Mutating a nanobody against a DUF5615 family PIN-like protein

The target is a DUF5615 family PIN-like protein from an Anaerolineae bacterium: MNREPPRLILDEHIWRGLVKIFSVEGYDVVHIVDLGGRGMSDSEVMALAEQENRVVLTFNSRDYVPLAIGWFEQAREHPGVLLSPELSRGELQRRIRVFLENTAADDMCNQIRWLSDFTTG

The starting nanobody, numbered sequentially along its chain, is: DVQLVESGGGLVQPGGSLRLSCAASGDLGTPLASGWYRQAPGKQRELVATILDDGSTNYADSVKGRFTISRDNAKNTVYLQMNSLRPEDTAVYYCNALYIIPGRPLLLYWGQGTLVTVSS

Co-folded model of the target and the binder:
């Protein structure tokens, strides 16, 4: 049982400053561009996230939900998908913090969640 | 539990229109995602359209501009409006719905399918 917070991989369009912000706070967050993944397909990002045991945070819900359904149908496990609309940098940071503080990595295994579920109210 | 029932399939001439319906029965509320898929003889099932609980939609390139997915939450029904139909749209069309319950595995339900035939 893994009680540690989720490890995140941020997709290409998400502000890269979040990596440093959350790393200073002790969380394991990476950006796909820093892994040499600029221009990767969504399927390739999912595969990299699986290999790295990281939850994908993405603004591209339209493409990632059908991908995750396909993985589920093939009984292929993934560390989780976290969906968000585009948000201000401050609001994105606040919601990600709530997510990281209130979620264990095991809670995200094979899950799809909206980041909007992680607000203070 | 949820049961999904497709309707609206049938025989139509090229250039015609059909509206498919997918009615959900059950007590799980609004799904995270609903979708339409199709499977032509001898081919793998392919995604046609998806609608998420926030209303966002996605379409296969082969149907963009011709098909529209929509949802009526009051009726727990998802629709696929298919216009400008072509013979290559001939397939069995399936709907699905994906539900999330925190702390439980994903719940994915499929309908039984409805046949669409586009032929002269």
């Amino acid at each position: 049982m893994n009680r540690e917070p989720p490890r995140l991989i941020l997709d290409e369009h998400i502000w890269r400053g979040l990596v440093k912000i959350f790393s200073v706070e002790g969380y394991d967050v990476v950006h796909i561009v820093d892994l040499g993944g600029r221009g990767m397909s969504d399927s390739e990002v999912m595969a990299l996230a699986e290999q790295e045991n990281r939850v994908v945070l993405t603004f591209n819900s339209r493409d990632y939900v059908p991908l995750a359904i396909g993985w589920f149908e093939q009984a292929r496990e993934h560390p989780g998908v976290l969906l968000s609309p585009e948000l201000s940098r401050g609001e994105l940071q606040r919601r990600i913090r709530v997510f990281l503080e209130n979620t264990a990595a095991d809670d995200m295994c094979n899950q799809i969640r909206w980041l909007s579920d992680f607000t203070t109210g | 539990d949820v049961q999904l029932v497709e309707s609206g399939g049938g025989l139509v001439q090229p250039g015609g229109s059909l509206r498919l319906s997918c009615a959900a029965s059950g007590d799980l509320g609004t799904p995270l995602a609903s979708g339409w898929y199709r499977q032509a003889p001898g081919k793998q099932r392919e995604l046609v359209a998806t609608i998420l609980d926030d209303g966002s939609t996605n379409y296969a390139d082969s149907v963009k501009g011709r098909f529209t997915i929509s949802r009526d939450n009051a009726k727990n029904t998802v629709y696929l409006q298919m216009n400008s139909l072509r013979p290559e749209d001939t397939a069995v069309y399936y709907c699905n719905a994906l539900y999330i319950i925190p702390g439980r595995p994903l719940l994915l339900y499929w309908g039984q399918g409805t046949l669409v035939t586009v032929s002269s």

Every structure and every change in binding described here is computed, and none has been measured in the lab.

1. The binder's Ile100, in CDR3, rests against the target's Ile112. Should we consider Ile100 to Phe a downgrade from the starting design? Prediction: yes, a severe downgrade. The model cannot place the variant on the target with confidence, perhaps because an aromatic ring needs more room than this spot offers. The starting design remains the parent, on which the next mutation is made.

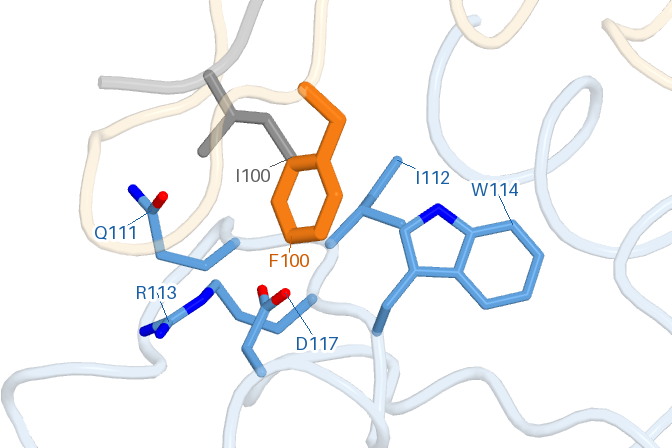
Ile100 to Phe, with the old side chain in gray, the new one in orange, and target residues including Ile112 and Trp114 in blue. Each close-up shows one of several predicted models, with close polar atoms joined by dashes; the description keeps to bonds found in a majority of the models.

2. In CDR2, Leu52 lies against the target's Ser61 and Val65, while Asp54 grazes its Trp114. Is binding worse or better with Leu52 to Asn and Asp54 to Tyr together? Prediction: much worse. No reliable complex emerges. Either the loss of a nonpolar side chain or the arrival of a bulky ring could be responsible, and both mutations are dropped.

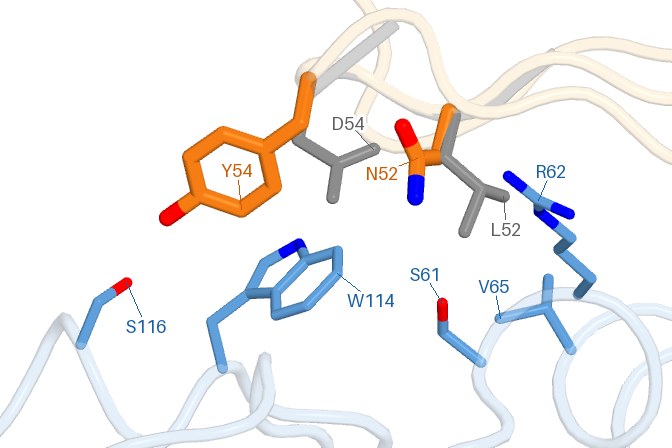
Leu52 to Asn and Asp54 to Tyr, laid onto the parent's pose near target Ser61, Val65 and Trp114.

3. In CDR3, Ile101 has no steady partner, and Leu106 touches the target's Phe72 and Ile112. How would you rate Ile101 to Arg combined with Leu106 to Ile? Prediction: beneficial, most likely. Arg101 just brushes target Gln111, and Ile106 keeps only the Phe72 contact. These contacts do not explain the gain, and neither mutation can take sole credit. Both enter the parent.

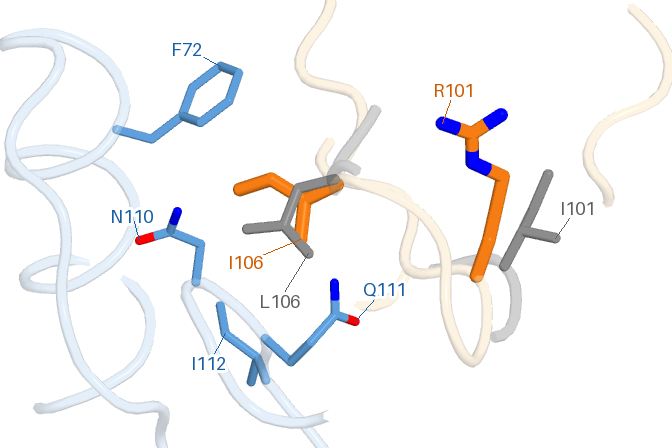
Ile101 to Arg and Leu106 to Ile, with target Phe72, Gln111 and Ile112.

4. Leu108, also in CDR3, sits against Ile69, Phe72 and Glu73 on a target helix. Can you tell me whether Leu108 to Lys improves affinity? Prediction: no, affinity drops sharply. The variant finds no convincing pose, so Leu108 stays. Lysine could in principle pair with Glu73, but burying its charge beside two hydrophobic residues probably costs too much.

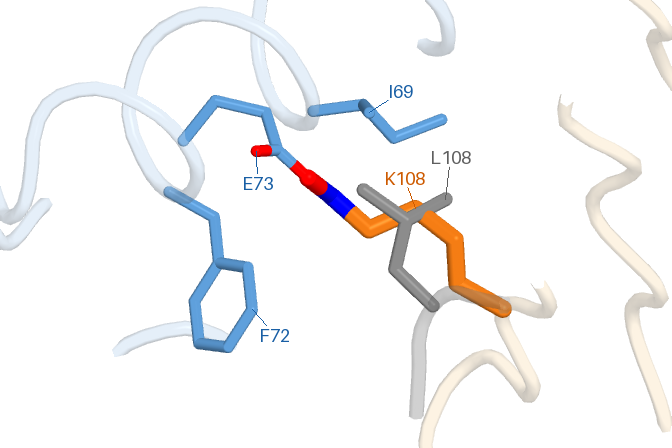
Leu108 to Lys beside target Ile69, Phe72 and Glu73.

5. Thr50, in CDR2, touches the target's Pro66. Does Thr50 to Gly damage binding? Prediction: it doesn't; binding is about the same. Gly50 makes no steady contact, and binder Asn58 loses its hydrogen bond to target Asp63. In CDR1, Leu32 trades the target's Ile112 and Trp114 for Val65. The threonine seems to contribute little, but with no gain the parent keeps it.

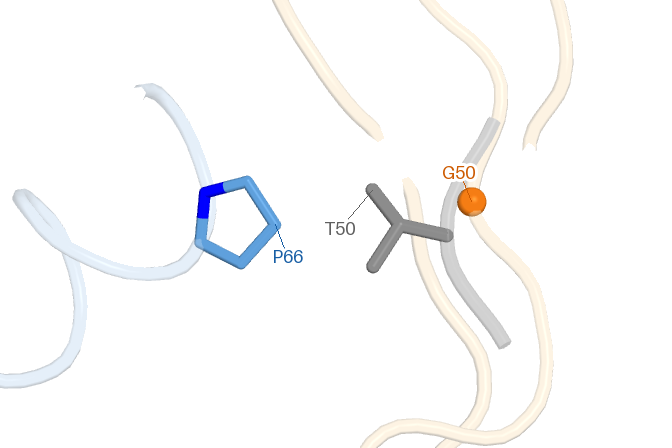
Thr50 to Gly next to target Pro66.

6. The binder's Asn58 leans on target Arg62 and forms hydrogen bonds with that residue's backbone and with Asp63. In which direction does Asn58 to Ile push binding? Prediction: downward. Ile58 touches target Arg62 and Pro66, but its side chain cannot form hydrogen bonds, a likely reason for the decline. Binder Arg104 also loses its backbone hydrogen bond to target Gln111, and Leu108 its contact with target Glu73. Asn58 is retained.

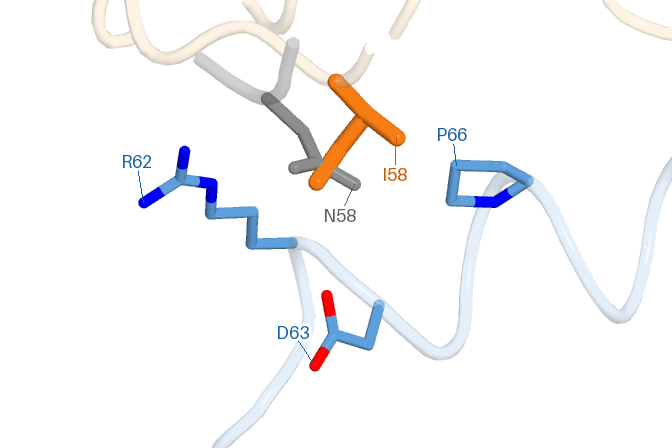
Asn58 to Ile with target Arg62, Asp63 and Pro66.

7. Return to the binder's Thr50, resting on target Pro66. Is Thr50 to Ile a downgrade from the parent? Prediction: no, an upgrade. Ile50 meets the same proline, while binder Leu52 lets go of target Val65. Since glycine is about as good as threonine here, the gain may come from offering the proline ring a larger nonpolar surface. Ile50 is carried forward.

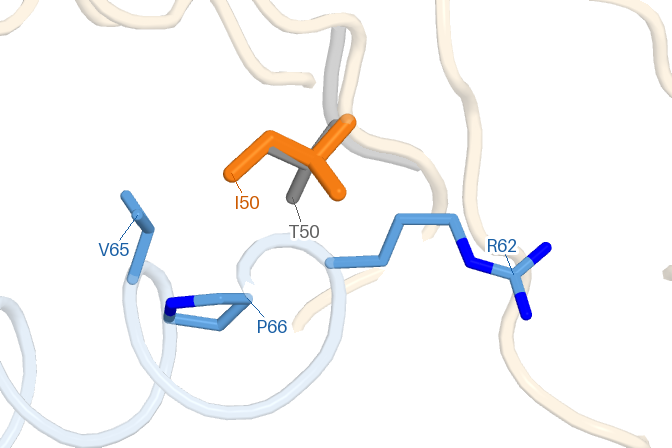
Thr50 to Ile with target Arg62, Val65 and Pro66.

8. The binder's Ile106 and Leu108 both touch target Phe72, and Leu108 also reaches Ile69 and Glu73. Is binding worse or better with Ile106 to Pro and Leu108 to Ile? Prediction: far worse. Both new residues still meet Phe72, and Ile108 keeps Ile69 but misses Glu73. Binder Asn58 loses its bond to the backbone of target Arg62. Proline may strain the loop, or isoleucine may fit the helix less well; this round cannot separate them. The parent stands.

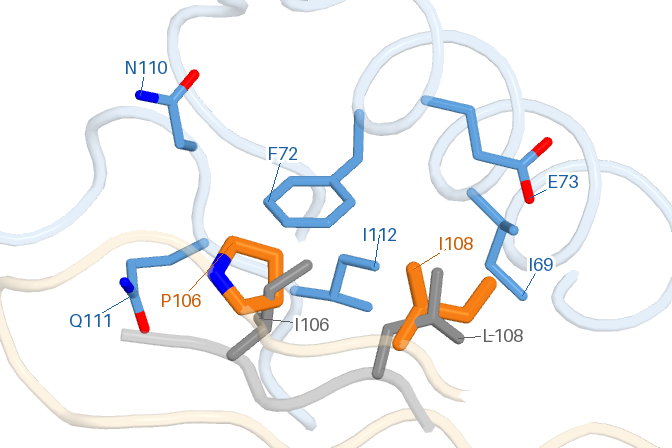
Ile106 to Pro and Leu108 to Ile near target Ile69, Phe72 and Glu73.

9. In the current parent, Arg101 has no lasting contact with the target. How would you rate Arg101 to Lys? Prediction: neutral, most likely. Lys101 only skims target Gln111. At the edge of the interface, one long, positively charged side chain seems to serve as well as another. The parent keeps Arg101.

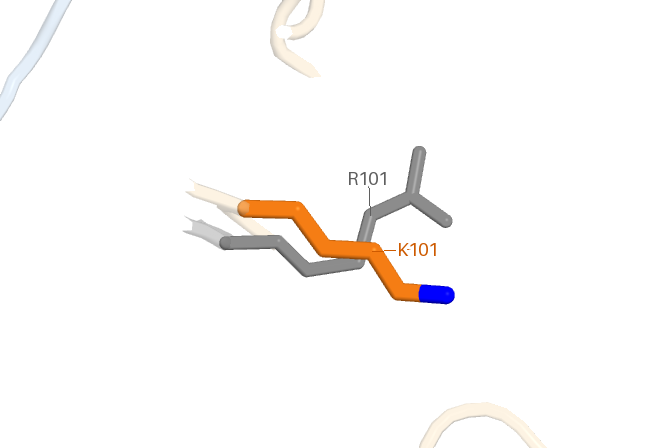
Arg101 to Lys, with no target residue close enough to be drawn.

10. The binder's Ile106 has a single partner, target Phe72. Would you say that Ile106 to Trp improves affinity? Prediction: no, affinity falls steeply. Yet Trp106 touches the target's Ala68, Ile69, Phe72 and Ile112, and forms a hydrogen bond to the backbone of its Asn110. Binder Leu32 loses target Ile112, so the large ring may disturb the surrounding fit. More contacts need not make a better interface, and Ile106 stays.

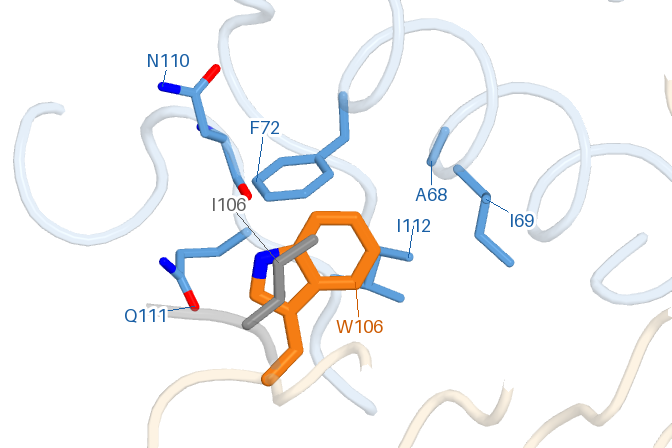
Ile106 to Trp among target Ala68, Ile69, Phe72, Asn110 and Ile112.

11. Binder Ile100 rests on target Ile112, and binder Ile106 on target Phe72. Do Ile100 to Leu and Ile106 to Ser together damage binding? Prediction: they do; binding suffers badly. Leu100 touches target Ile112 and Trp114, while Ser106 leaves Phe72 for hydrogen bonds with target Gln111. Elsewhere, the binder's Leu32 loses Ile112, its Leu47 loses Pro66, and its Leu52 exchanges Ser61 for Val65. The new polar bonds may not repay the lost packing, though neither mutation can be blamed alone. Neither is kept.

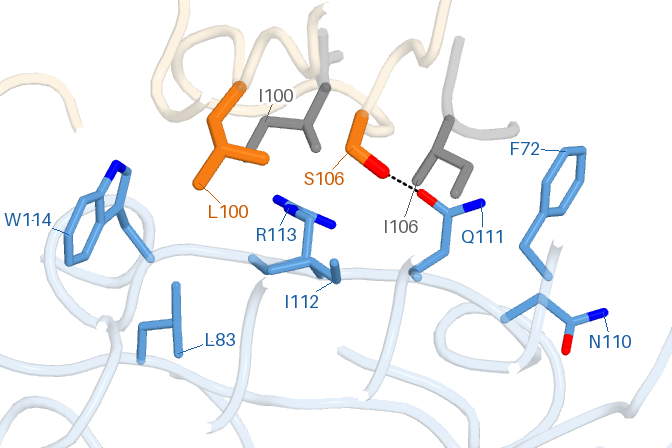
Ile100 to Leu and Ile106 to Ser with target Phe72, Gln111, Ile112 and Trp114.

12. The binder's Arg101 still has no steady partner on the target. In which direction does Arg101 to Gly push binding? Prediction: downward, by a long way. The model no longer settles on a trustworthy complex, which direct contacts cannot explain. Glycine may make CDR3 too flexible, whereas isoleucine, arginine and lysine help it hold its shape. Arg101 remains.

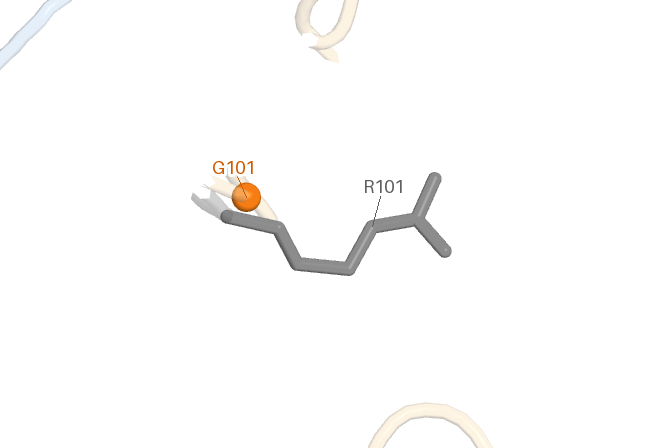
Arg101 to Gly, with no target residue near enough to appear.

13. Consider the binder's Leu108, against target Ile69, Phe72 and Glu73. Should Leu108 to Phe count as a downgrade? Prediction: yes, a large one. The variant's position on the target becomes uncertain, and the parent is unchanged. Being hydrophobic is apparently not enough here, as the ring may be too broad for the space that leucine fills.

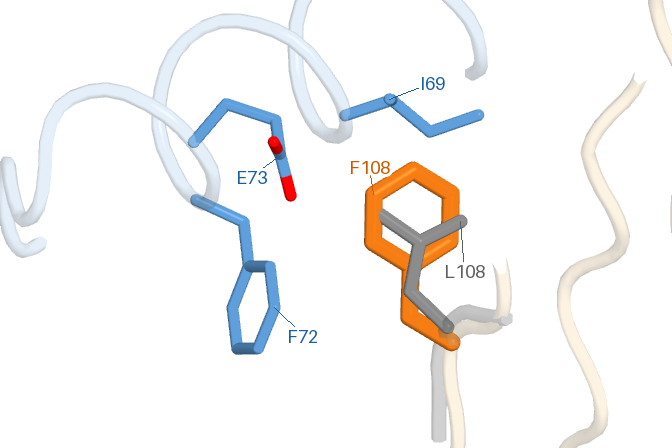
Leu108 to Phe, laid onto the parent's pose beside target Ile69, Phe72 and Glu73.

14. Ser56, in CDR2, lies against target Arg62. Is binding worse or better with Ser56 to Tyr? Prediction: much worse. No dependable arrangement of the two proteins is found. Tyrosine can stack on arginine, but there may be room here only for something small. Ser56 stays.

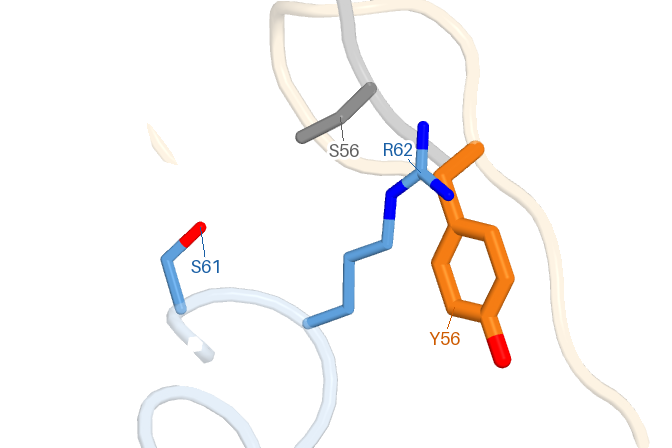
Ser56 to Tyr near target Ser61 and Arg62.

15. Leu98, in CDR3, touches target Ile69. How would you rate Leu98 to Gly? Prediction: very harmful, most likely. The model cannot dock this variant with any assurance. Removing the side chain probably leaves a gap over Ile69 and may also loosen the loop, so the parent keeps its leucine.

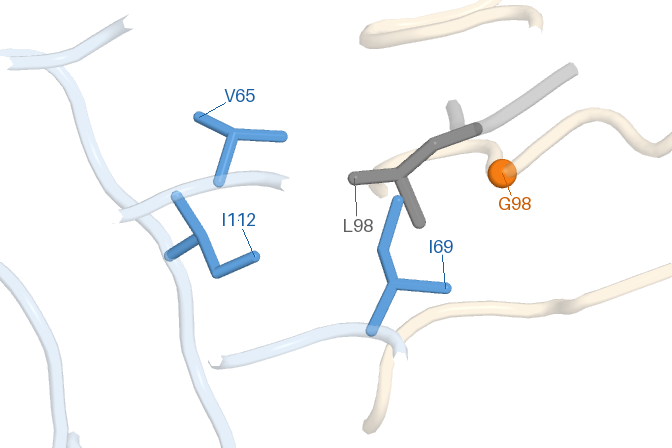
Leu98 to Gly with target Val65, Ile69 and Ile112.

16. The binder's Leu108 spans the target's nonpolar Ile69 and Phe72 and its charged Glu73. Can you tell me whether Leu108 to Thr improves affinity? Prediction: no, affinity drops a great deal. There is no credible pose to inspect, but threonine is plausibly too short and polar to cover this face of the helix. The mutation is discarded.

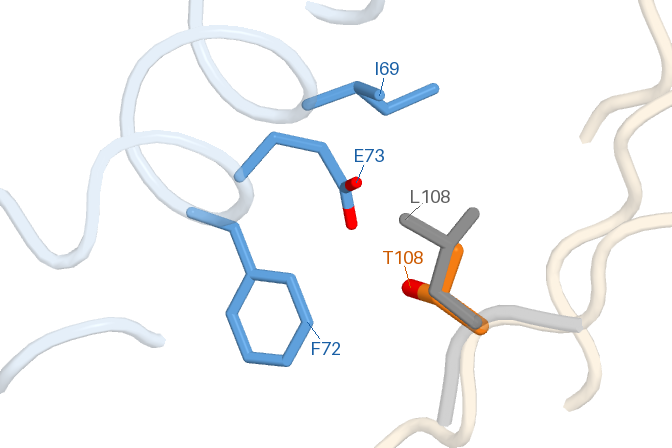
Leu108 to Thr, laid onto the parent's pose by target Ile69, Phe72 and Glu73.

17. In the parent's CDR2, Asp53 makes only glancing contact with target Trp114. Does Asp53 to Glu damage binding? Prediction: it doesn't; binding improves greatly. Glu53 forms a hydrogen bond with Trp114, and binder Asp54 now rests on the same residue. The binder's Leu32 and Leu52 both gain target Val65, while its Ser56 leaves Arg62. Aspartate makes this hydrogen bond in the starting design, so the extra methylene may allow it at a spacing that better suits the neighbouring packing. Glu53 joins the parent.

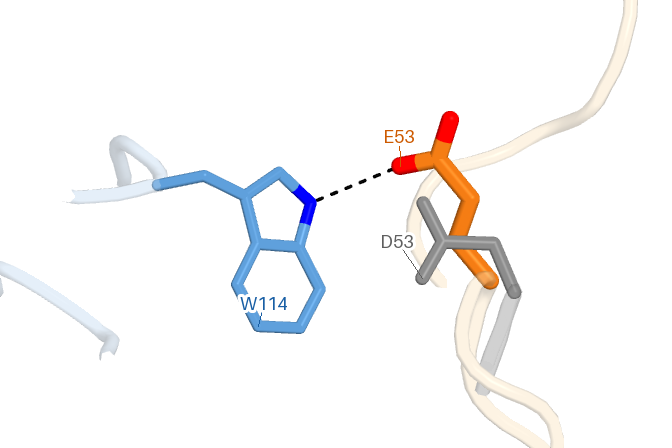
Asp53 to Glu beside target Trp114.

18. In this parent, Leu108 still meets target Ile69, Phe72 and Glu73. In which direction does Leu108 to Ile, on its own, push binding? Prediction: downward. Ile108 holds Ile69 and Phe72 but loses Glu73, as it does in round 8. The two side chains are isomers, so the position of the branch probably makes the difference. Leu108 is kept.

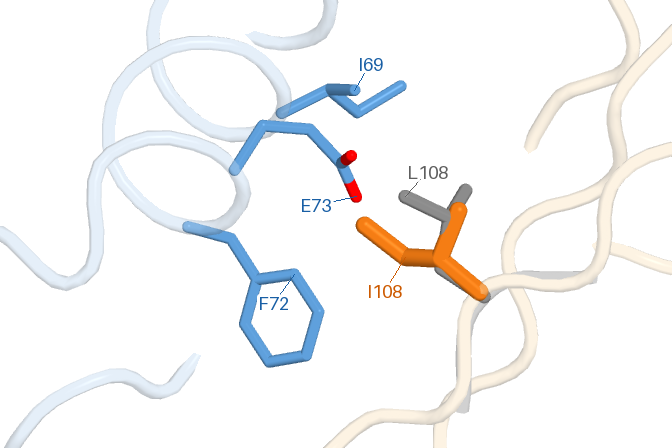
Leu108 to Ile with target Ile69, Phe72 and Glu73.

The best design overall comes from round 17 and is predicted to bind far better than the start, with a confidently modelled interface. It carries Thr50 to Ile, Asp53 to Glu, Ile101 to Arg and Leu106 to Ile: DVQLVESGGGLVQPGGSLRLSCAASGDLGTPLASGWYRQAPGKQRELVAIILEDGSTNYADSVKGRFTISRDNAKNTVYLQMNSLRPEDTAVYYCNALYIRPGRPILLYWGQGTLVTVSS

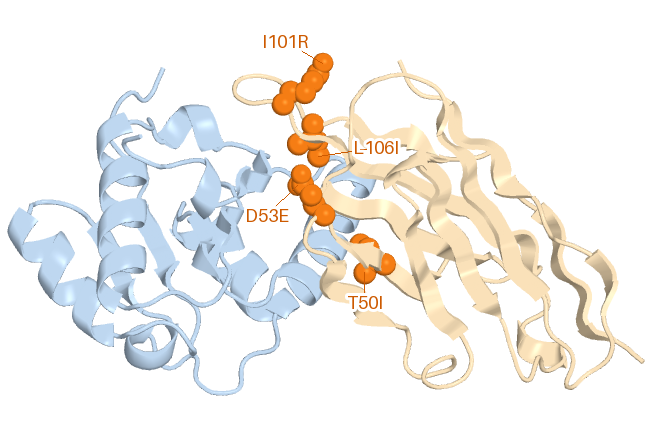
The whole final complex, with the target in pale blue, the binder in pale orange and the side chains that differ from the start as orange spheres.

What, then, does this target want? On its helical surface, the predictions favor medium-sized aliphatic side chains: binder Leu47 and Ile50 on target Pro66, Leu52 on Ser61, Arg62 and Val65, Leu98 on Ile69, and Ile106 on Phe72. At binder position 108, across Ile69, Phe72 and Glu73, leucine is preferred to every replacement tried. On the target's strands, binder Leu32 and Ile100 cover Ile112, with Leu32 also reaching Leu83 and Trp114.

Around this packing, the predictions favor hydrogen bonds from binder Glu53 to target Trp114 and from binder Asn58 to target Asp63. The binder's Arg104 adds a backbone hydrogen bond with Gln111, and its framework Trp110 bonds to Glu73, though neither position is tested by mutation. Binder position 101 accepts arginine or lysine.

The predictions disfavor aromatic rings at binder positions 56, 100, 106 and 108, glycine at 98 or 101, lysine or threonine at 108, and isoleucine at 58 or 108.